Mutational analysis of a nanobody designed against the chi subunit of DNA polymerase III

The target was the chi subunit of DNA polymerase III from Atopomonas. The site spanned helices, strands and adjoining loops, and presented both hydrophobic and charged side chains. All structures and outcomes described here were computed, and none was measured.

The target sequence was: MSARVDFYIQGSDQAQQRLILACQIAGKAYRTGQRVHLYCRDQAQLNTLDELLWSLRDEAFFAHDSQPPYHAPITLGHSDDAPKADVLINLAPNIPAFVGQFPRIMELLNQEPEVIQSGRDNYRHYRQQGYDLHSHNL

The starting nanobody sequence was: QVQLVESGGGLVQPGGSLRLSCAASGFTFSRYFMNWYRQVPGQGLEWVTSINTSGSTAYADSVKGRFTVSRDNPKSTVSLQMNSLKPEDTGVYYCMAFLVSNLDYDHWGQGTQVTVSS

Modelled complex:
């Protein structure tokens, strides 16, 4: 059986709100005992996300690694290195080469035209590869 | 029932301008992402520009600064103002619409020819 892919389509076109949503989803997954890898487009996005994770008031949520080697339950990256984890949260425009390692993938989209364009490409790719696809309008 | 009808194409000299229009019917226009694509001779379909439901836009690098997309929700139209046209802009221009809640379902127009030639 192919892994499950959930597309979450946020109604905002503000990049900051998309990253806040990613942190909230990672936090929920962490609190249920799941390990999460957040895949970022670049170091700048990773740095912003790292700062958002530190600014959250849930102190259990601050335990994360932003570069290899990965040991924390929440990890951030923008390279081909990824830990074994339960959930991949994709914030990049591309599907990472390691996507097949994850039993569950979450594609976080919003109303930014660039994000929607890459999200549509990724949706078609996952469908062509036989993934179990679900879409959610937030 | 859904229709997208492009107009405004034609023959123009390099450096000239054209304004394309796309009239939409059969759906709630204001809820749809609107897009322009083009089929350039010898190449596949190429994305040109998009405009979201709130008016935010994105452009292909090859047209930035020369093309401007706009939408008129009361009239159910999207327009493409094309300035400083080049021979490389020659092609069939298509209007395309989709609802973001359905990422894999597109509505396409029949296209309008743009020819940039001296």
């Amino acid at each position: 059986m192919s892994a499950r892919v959930d597309f979450y389509i946020q109604g905002s076109d503000q990049a900051q709100q998309r990253l806040i949503l990613a942190c909230q989803i990672a936090g929920k997954a962490y609190r249920t005992g799941q390990r999460v890898h957040l895949y970022c487009r670049d170091q700048a996005q990773l740095n912003t996300l790292d700062e958002l994770l530190w600014s959250l008031r849930d102190e259990a949520f601050f335990a994360h690694d932003s570069q290899p080697p990965y040991h924390a339950p929440i990890t951030l990256g923008h390279s081909d290195d990824a830990p074994k984890a339960d959930v991949l949260i994709n914030l990049a425009p591309n599907i990472p080469a390691f996507v097949g390692q994850f039993p569950r993938i979450m594609e976080l989209l919003n109303q930014e035209p660039e994000v929607i364009q890459s999200g549509r490409d990724n949706y078609r790719h996952y469908r062509q590869q036989g993934y179990d696809l679900h879409s959610h309008n937030l | 029932q859904v229709q997208l009808v492009e107009s405004g194409g034609g023959l123009v000299q390099p450096g000239g301008s054209l304004r394309l229009s796309c009239a939409a019917s059969g759906f709630t226009f204001s809820r749809y992402f609107m897009n322009w694509y083009r089929q350039v001779p010898g190449q596949g379909l190429e994305w040109v520009t998009s405009i979201n439901t709130s008016g935010s836009t994105a452009y292909a690098d090859s047209v930035k600064g020369r093309f401007t997309v706009s939408r008129d929700n009361p009239k159910s139209t999207v327009s493409l103002q094309m300035n400083s046209l080049k021979p490389e802009d020659t092609g069939v221009y298509y209007c395309m619409a989709f609802l973001v809640s359905n990422l894999d379902y597109d509505h396409w127009g029949q296209g309008t020819q743009v020819t940039v030639s001296s």

Residues were numbered sequentially along each chain, without an antibody numbering scheme. Each candidate was made from, and compared with, the best design so far, termed the incumbent.

The first candidate changed threonine 57 to glutamine in the binder's CDR2 loop and phenylalanine 98 to proline in CDR3. Thr57 had only grazed target Pro113, whereas Phe98 had rested against target Ile116 and Arg120. Predicted binding dropped, and no reliable complex emerged. Losing the aromatic ring or constraining the backbone may have been responsible, although neither mutation was tested alone.

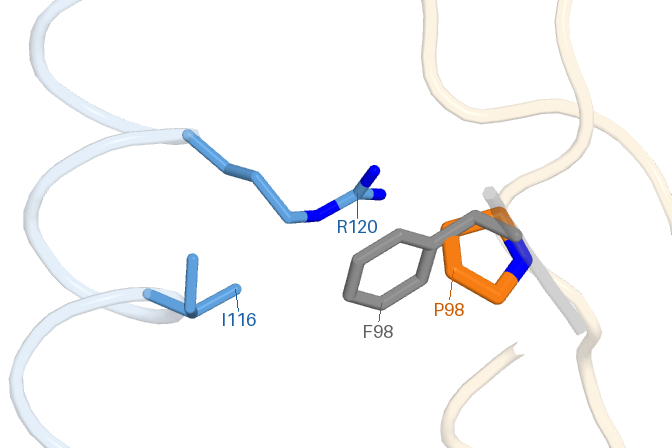
Phenylalanine 98 to proline, laid onto the earlier design's pose, with the old side chain gray, the new one orange, and target Ile116 and Arg120 blue. Dashes in these pictures mark polar contacts in a single prediction; a bond that most other predictions lack is treated as absent in the text.

The next candidate changed phenylalanine 33 to tyrosine in CDR1 and aspartate 106 to asparagine in CDR3. Phe33 had contacted target Gln111, Pro113 and Ile116, and Asp106 had formed a salt bridge with target Arg120. The pair was predicted to reduce affinity relative to the incumbent, and the binder could not be placed with confidence. Burying a hydroxyl and neutralizing the arginine's partner were both plausible costs.

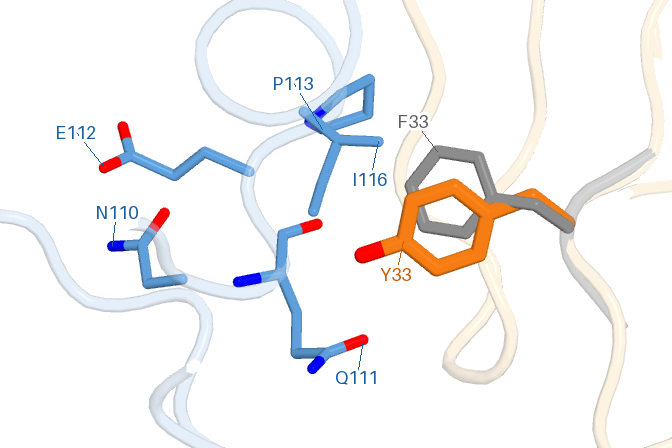
Phenylalanine 33 to tyrosine, laid onto the earlier pose beside target Gln111, Pro113 and Ile116.

Serine 56 to threonine in CDR2 was then combined with aspartate 104 to serine in CDR3. Ser56 had hydrogen bonded to target Asp13 and touched Pro113, while Asp104 had lain against target Tyr123 and paired with Arg127. This variant was predicted to bind more favorably and became the incumbent. Thr56 kept the hydrogen bond and Ser104 the tyrosine contact, but the salt bridge disappeared, so the contacts did not explain the gain.

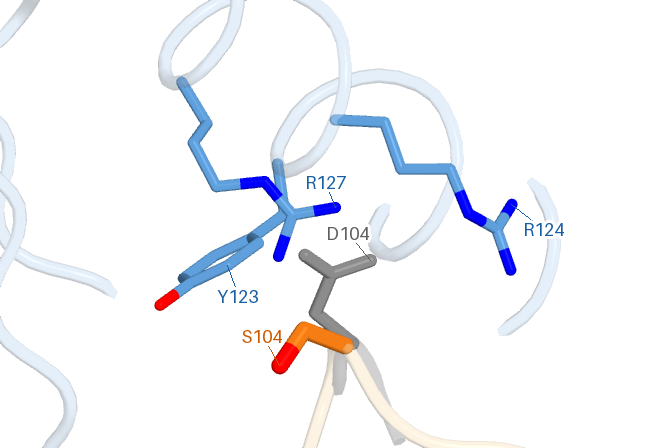
Aspartate 104 to serine, with target Tyr123, Arg124 and Arg127.

Phenylalanine 33 to tryptophan came with a reversion of threonine 56 to serine. The phenyl ring had sat against target Gln111, Pro113 and Ile116, and the threonine had bonded to target Asp13. These mutations were expected to weaken binding greatly, and left the binding mode unresolved. Since serine had been accommodated in the starting design, the bulky indole was the likelier cause.

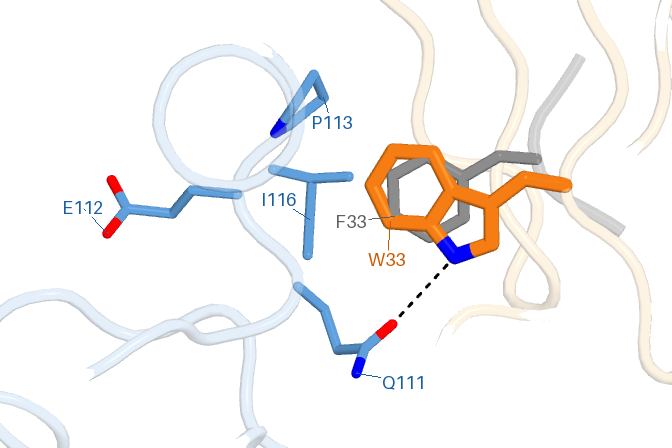
Phenylalanine 33 to tryptophan, with target Gln111, Glu112, Pro113 and Ile116.

Valine 100 to proline altered a CDR3 residue that had contacted target Ile9 and Ile116. Predicted binding rose, and the mutation was carried forward. Pro100 only brushed those isoleucines and target Gln111. Elsewhere, binder Leu103 gained packing against target Arg120, and binder Phe33 lost its contact with target Pro113. Proline may therefore have helped by shaping the loop more than by direct contact.

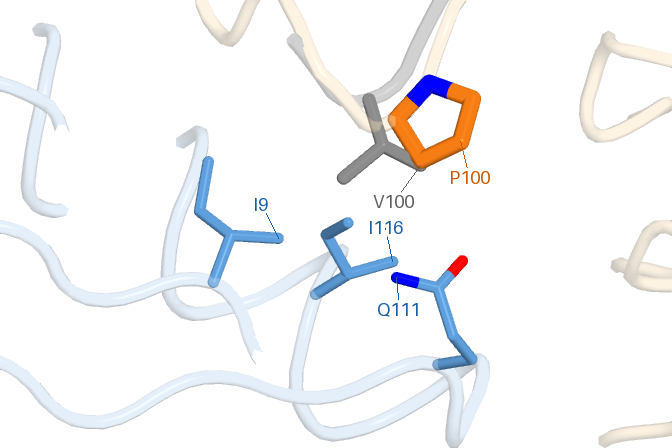
Valine 100 to proline, with target Ile9, Gln111 and Ile116.

Further along CDR3, serine 104 to glutamate accompanied tyrosine 105 to glutamate. Both original residues had made marginal contact with target Arg120, as had the serine with target Tyr123 and Arg127. The pair was predicted to enhance affinity and gave the new incumbent. Glu104 lay against target Tyr123, hydrogen bonded to it and restored the salt bridge with Arg127, while Glu105 made a backbone hydrogen bond to target Arg120. Long acidic side chains probably suited this basic helical face, though their separate contributions were unknown.

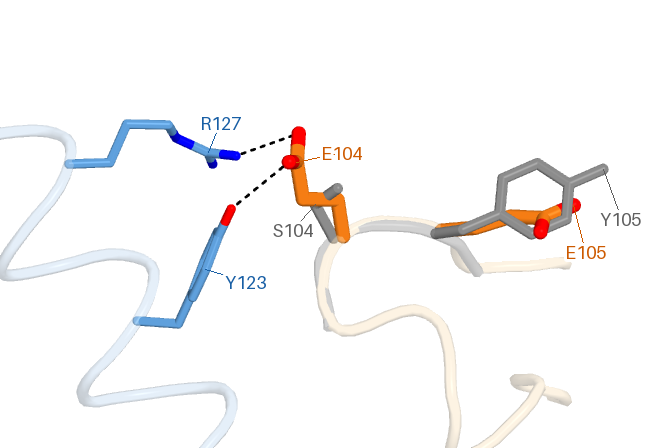
Serine 104 to glutamate and tyrosine 105 to glutamate, with target Tyr123 and Arg127.

Another candidate changed alanine 58 to asparagine in CDR2 and leucine 103 to valine in CDR3. Ala58 had abutted target Pro113 and Glu114. Leu103 had nestled among target Phe7, Ile9, Leu109 and Tyr123, with a backbone hydrogen bond to Arg120. The modelled variant bound far less favorably than the incumbent and had no dependable orientation. Valine may have underfilled the hydrophobic patch, or asparagine may have crowded the helix.

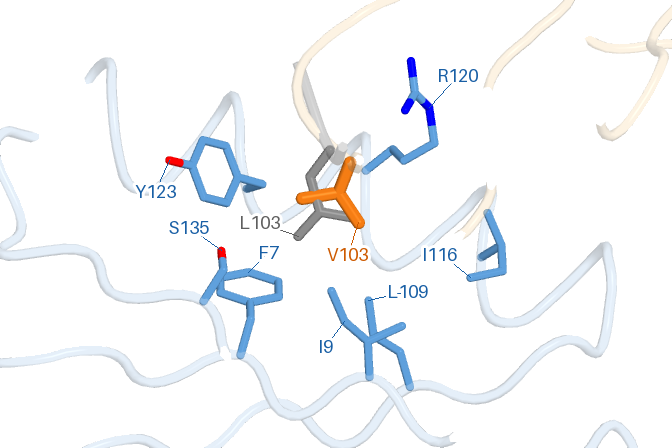
Leucine 103 to valine, with target residues including Phe7, Ile9, Leu109 and Tyr123.

In CDR2, serine 54 to histidine was paired with threonine 57 to phenylalanine. Ser54 had hydrogen bonded to target Asp13, and Thr57 had scarcely reached target Pro113. The mutations were expected to leave binding about as it was, and were not retained. His54 and Phe57 only skimmed the same respective partners, suggesting that both positions were peripheral and the serine's hydrogen bond dispensable.

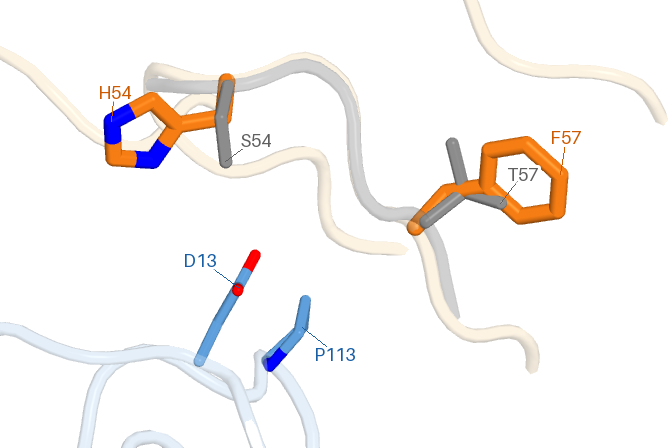
Serine 54 to histidine and threonine 57 to phenylalanine, with target Asp13 and Pro113.

Serine 50 to methionine in CDR2 was tested with asparagine 102 to tryptophan in CDR3. Ser50 had lightly touched target Pro113 and Gln117, and Asn102 had made a backbone hydrogen bond to target Arg120. Predicted binding dropped sharply, with no trustworthy model of the complex. Either larger side chain might have disturbed the fit of its loop.

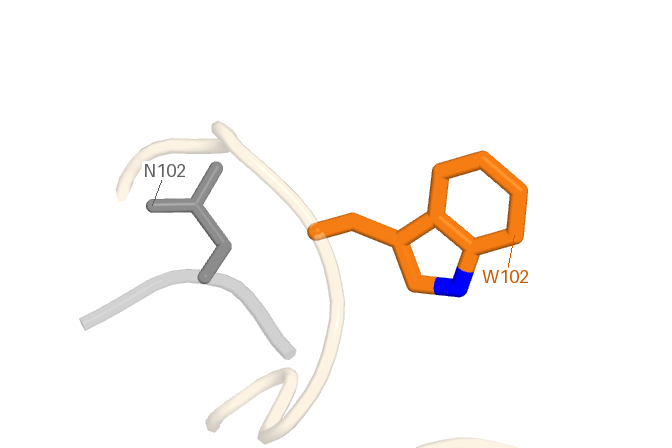
Asparagine 102 to tryptophan, laid onto the earlier pose, with no target residue close enough to be drawn.

Proline 100 to aspartate replaced a residue that, in the incumbent, rested on target Gln111. This single mutation was predicted to reduce affinity greatly, and the binder's placement became uncertain. Because valine and proline had both been accommodated, a charge near the target's isoleucines was a likely penalty, perhaps compounded by lost rigidity.

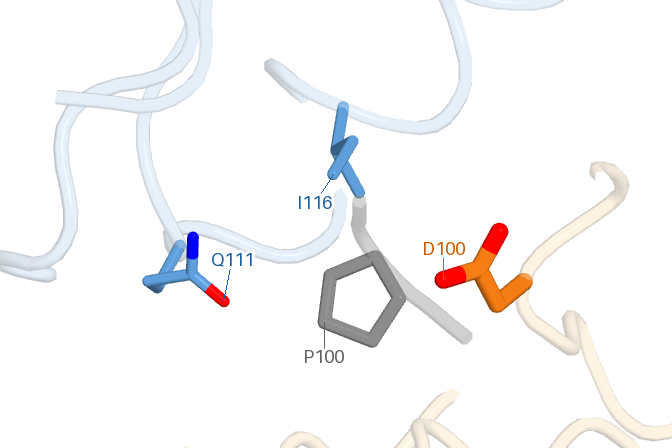
Proline 100 to aspartate, laid onto the earlier pose beside target Gln111 and Ile116.

Leucine 103 to tryptophan changed only the residue seated among target Phe7, Ile9, Leu109 and Tyr123. In simulations, the variant was predicted to bind far less favorably than the incumbent. Its contacts could not be assigned reliably, but the indole was probably too large for the space that leucine had occupied.

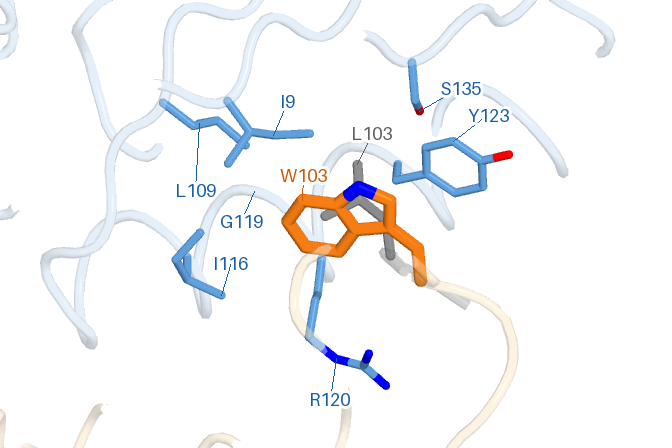
Leucine 103 to tryptophan, with target residues including Ile9, Leu109, Arg120 and Tyr123.

Asparagine 52 to serine in CDR2 was combined with leucine 103 to isoleucine at the same hydrophobic patch. Asn52 had hydrogen bonded to target Asp13 and the backbone of Gln111. The pair was expected to weaken binding greatly. Ser52 made neither bond, and Ile103 lost target Leu109 while gaining packing on Ile116 and Arg120. Binder Asn102 and Glu105 also lost their backbone bonds to target Arg120, and binder Glu104 its salt bridge. A shortened polar side chain and a CDR3 shifted by different branching could both have contributed.

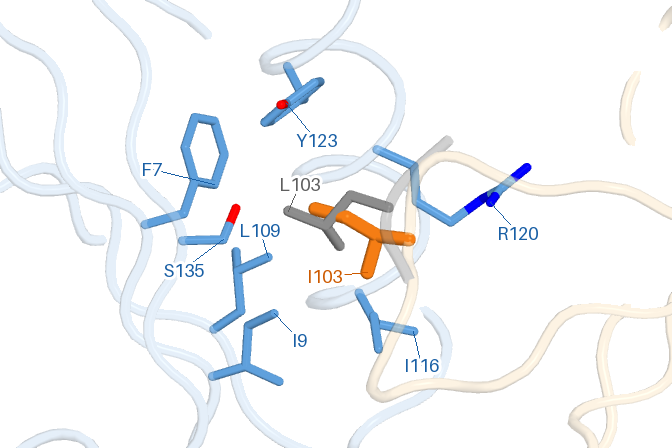
Leucine 103 to isoleucine, with target residues including Phe7, Ile9, Leu109, Ile116 and Tyr123.

Threonine 56 to valine was accompanied by serine 101 to glutamate in CDR3. Thr56 had bonded to target Asp13 and contacted Pro113, while Ser101 had grazed target Ile9 and Asn137. Predicted binding stayed about level, and the incumbent stood. Val56 kept only the proline contact, Glu101 settled against target Asn137, and binder Leu103 lost its backbone bond to target Arg120. Either the lost bonds mattered little or the new packing offset them.

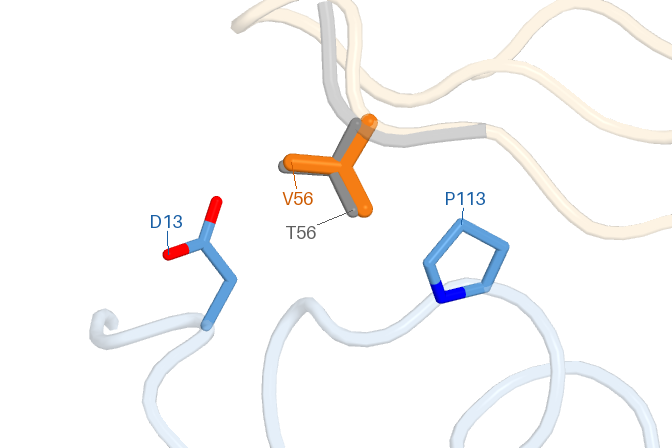
Threonine 56 to valine, with target Asp13 and Pro113.

Serine 101 to arginine and leucine 103 to valine together altered the light contact with target Ile9 and Asn137 and the packing on the hydrophobic patch. They were predicted to reduce affinity greatly. Arg101 lay against target Asn137 and formed backbone-mediated hydrogen bonds with it and Leu138. Val103, however, no longer reached target Phe7 or Leu109 or bonded to Arg120, and binder Thr56 lost its bond to target Asp13. The added polar contacts apparently could not compensate.

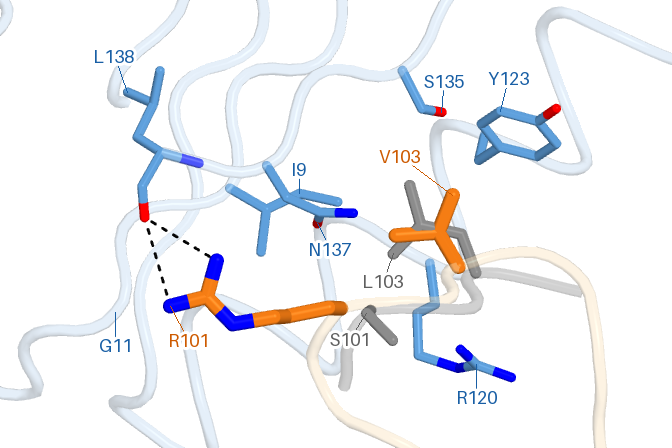
Leucine 103 to valine and serine 101 to arginine, with target residues including Ile9, Tyr123, Asn137 and Leu138.

Phenylalanine 33 to tyrosine was also paired with leucine 103 to alanine. The ring had contacted target Gln111 and Ile116, and the leucine had covered the hydrophobic patch. The modelled variant bound far less favorably and yielded no convincing complex. Alanine probably left the patch uncovered, although the tyrosine may have added to the loss.

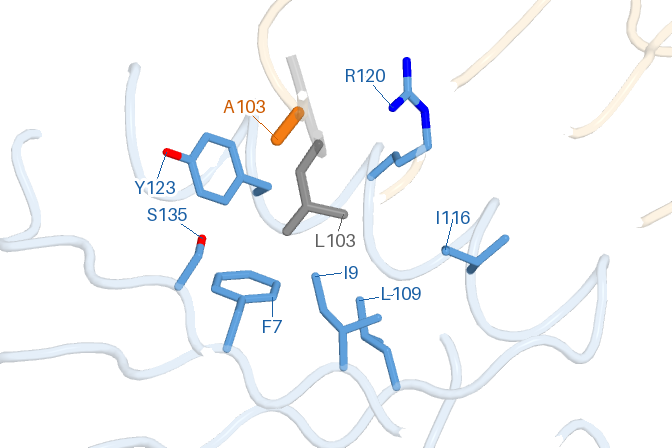
Leucine 103 to alanine, laid onto the earlier pose among target residues including Phe7, Ile9, Leu109 and Tyr123.

Asparagine 102 to aspartate placed a charge on a residue that had made a backbone hydrogen bond to target Arg120. It was expected to leave binding essentially unchanged and was not adopted. The bond persisted, as seemed reasonable for a backbone interaction and a side chain of similar size.

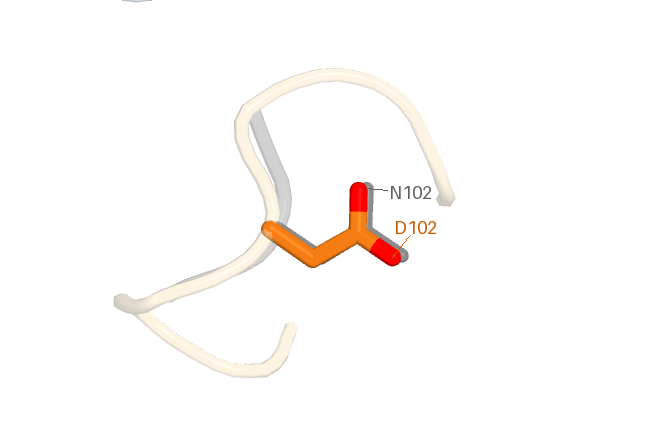
Asparagine 102 to aspartate, with no target residue close enough to be drawn.

The best design overall carried serine 56 to threonine, valine 100 to proline, aspartate 104 to glutamate and tyrosine 105 to glutamate. It was predicted to bind far better than the starting nanobody, with moderate confidence in the modelled interface.

Its sequence was: QVQLVESGGGLVQPGGSLRLSCAASGFTFSRYFMNWYRQVPGQGLEWVTSINTSGTTAYADSVKGRFTVSRDNPKSTVSLQMNSLKPEDTGVYYCMAFLPSNLEEDHWGQGTQVTVSS

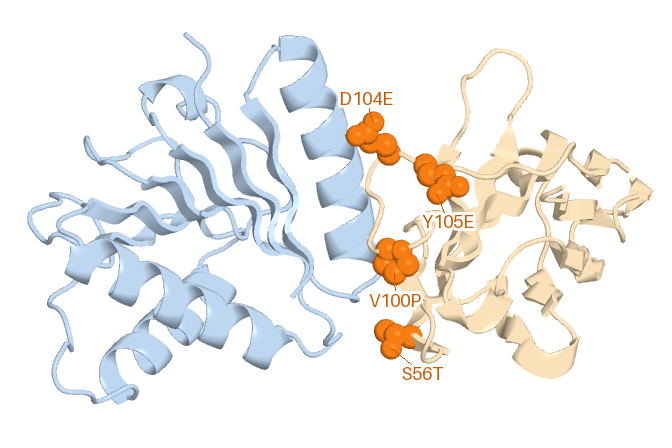
The final complex, with the target pale blue, the binder pale orange, and side chains that differ from the start as orange spheres.

Taken together, the predictions favored leucine at binder position 103, fitted against target Phe7, Ile9, Leu109 and Tyr123. Every candidate with a larger, smaller or differently branched residue there fared far worse, although only tryptophan was tested alone. Around this anchor they favored proline at 100 and an acidic Glu104, Glu105 and Asp106 segment facing target Arg120, Tyr123 and Arg127. The preferred interface also retained binder Phe33 and Phe98 against target Ile116, framework Trp47 against target Gln117, a small Ala58 beside target Pro113, and Asn52 hydrogen bonding to target Asp13 and Gln111, though none of these was varied in isolation. Binder positions 54, 56, 57 and 101 appeared more tolerant, and 102 accepted aspartate. The predictions disfavored aspartate at 100 and, on the weaker evidence of paired mutations, added bulk at 33, 50, 58 or 102, proline at 98, and loss of the charge at 106.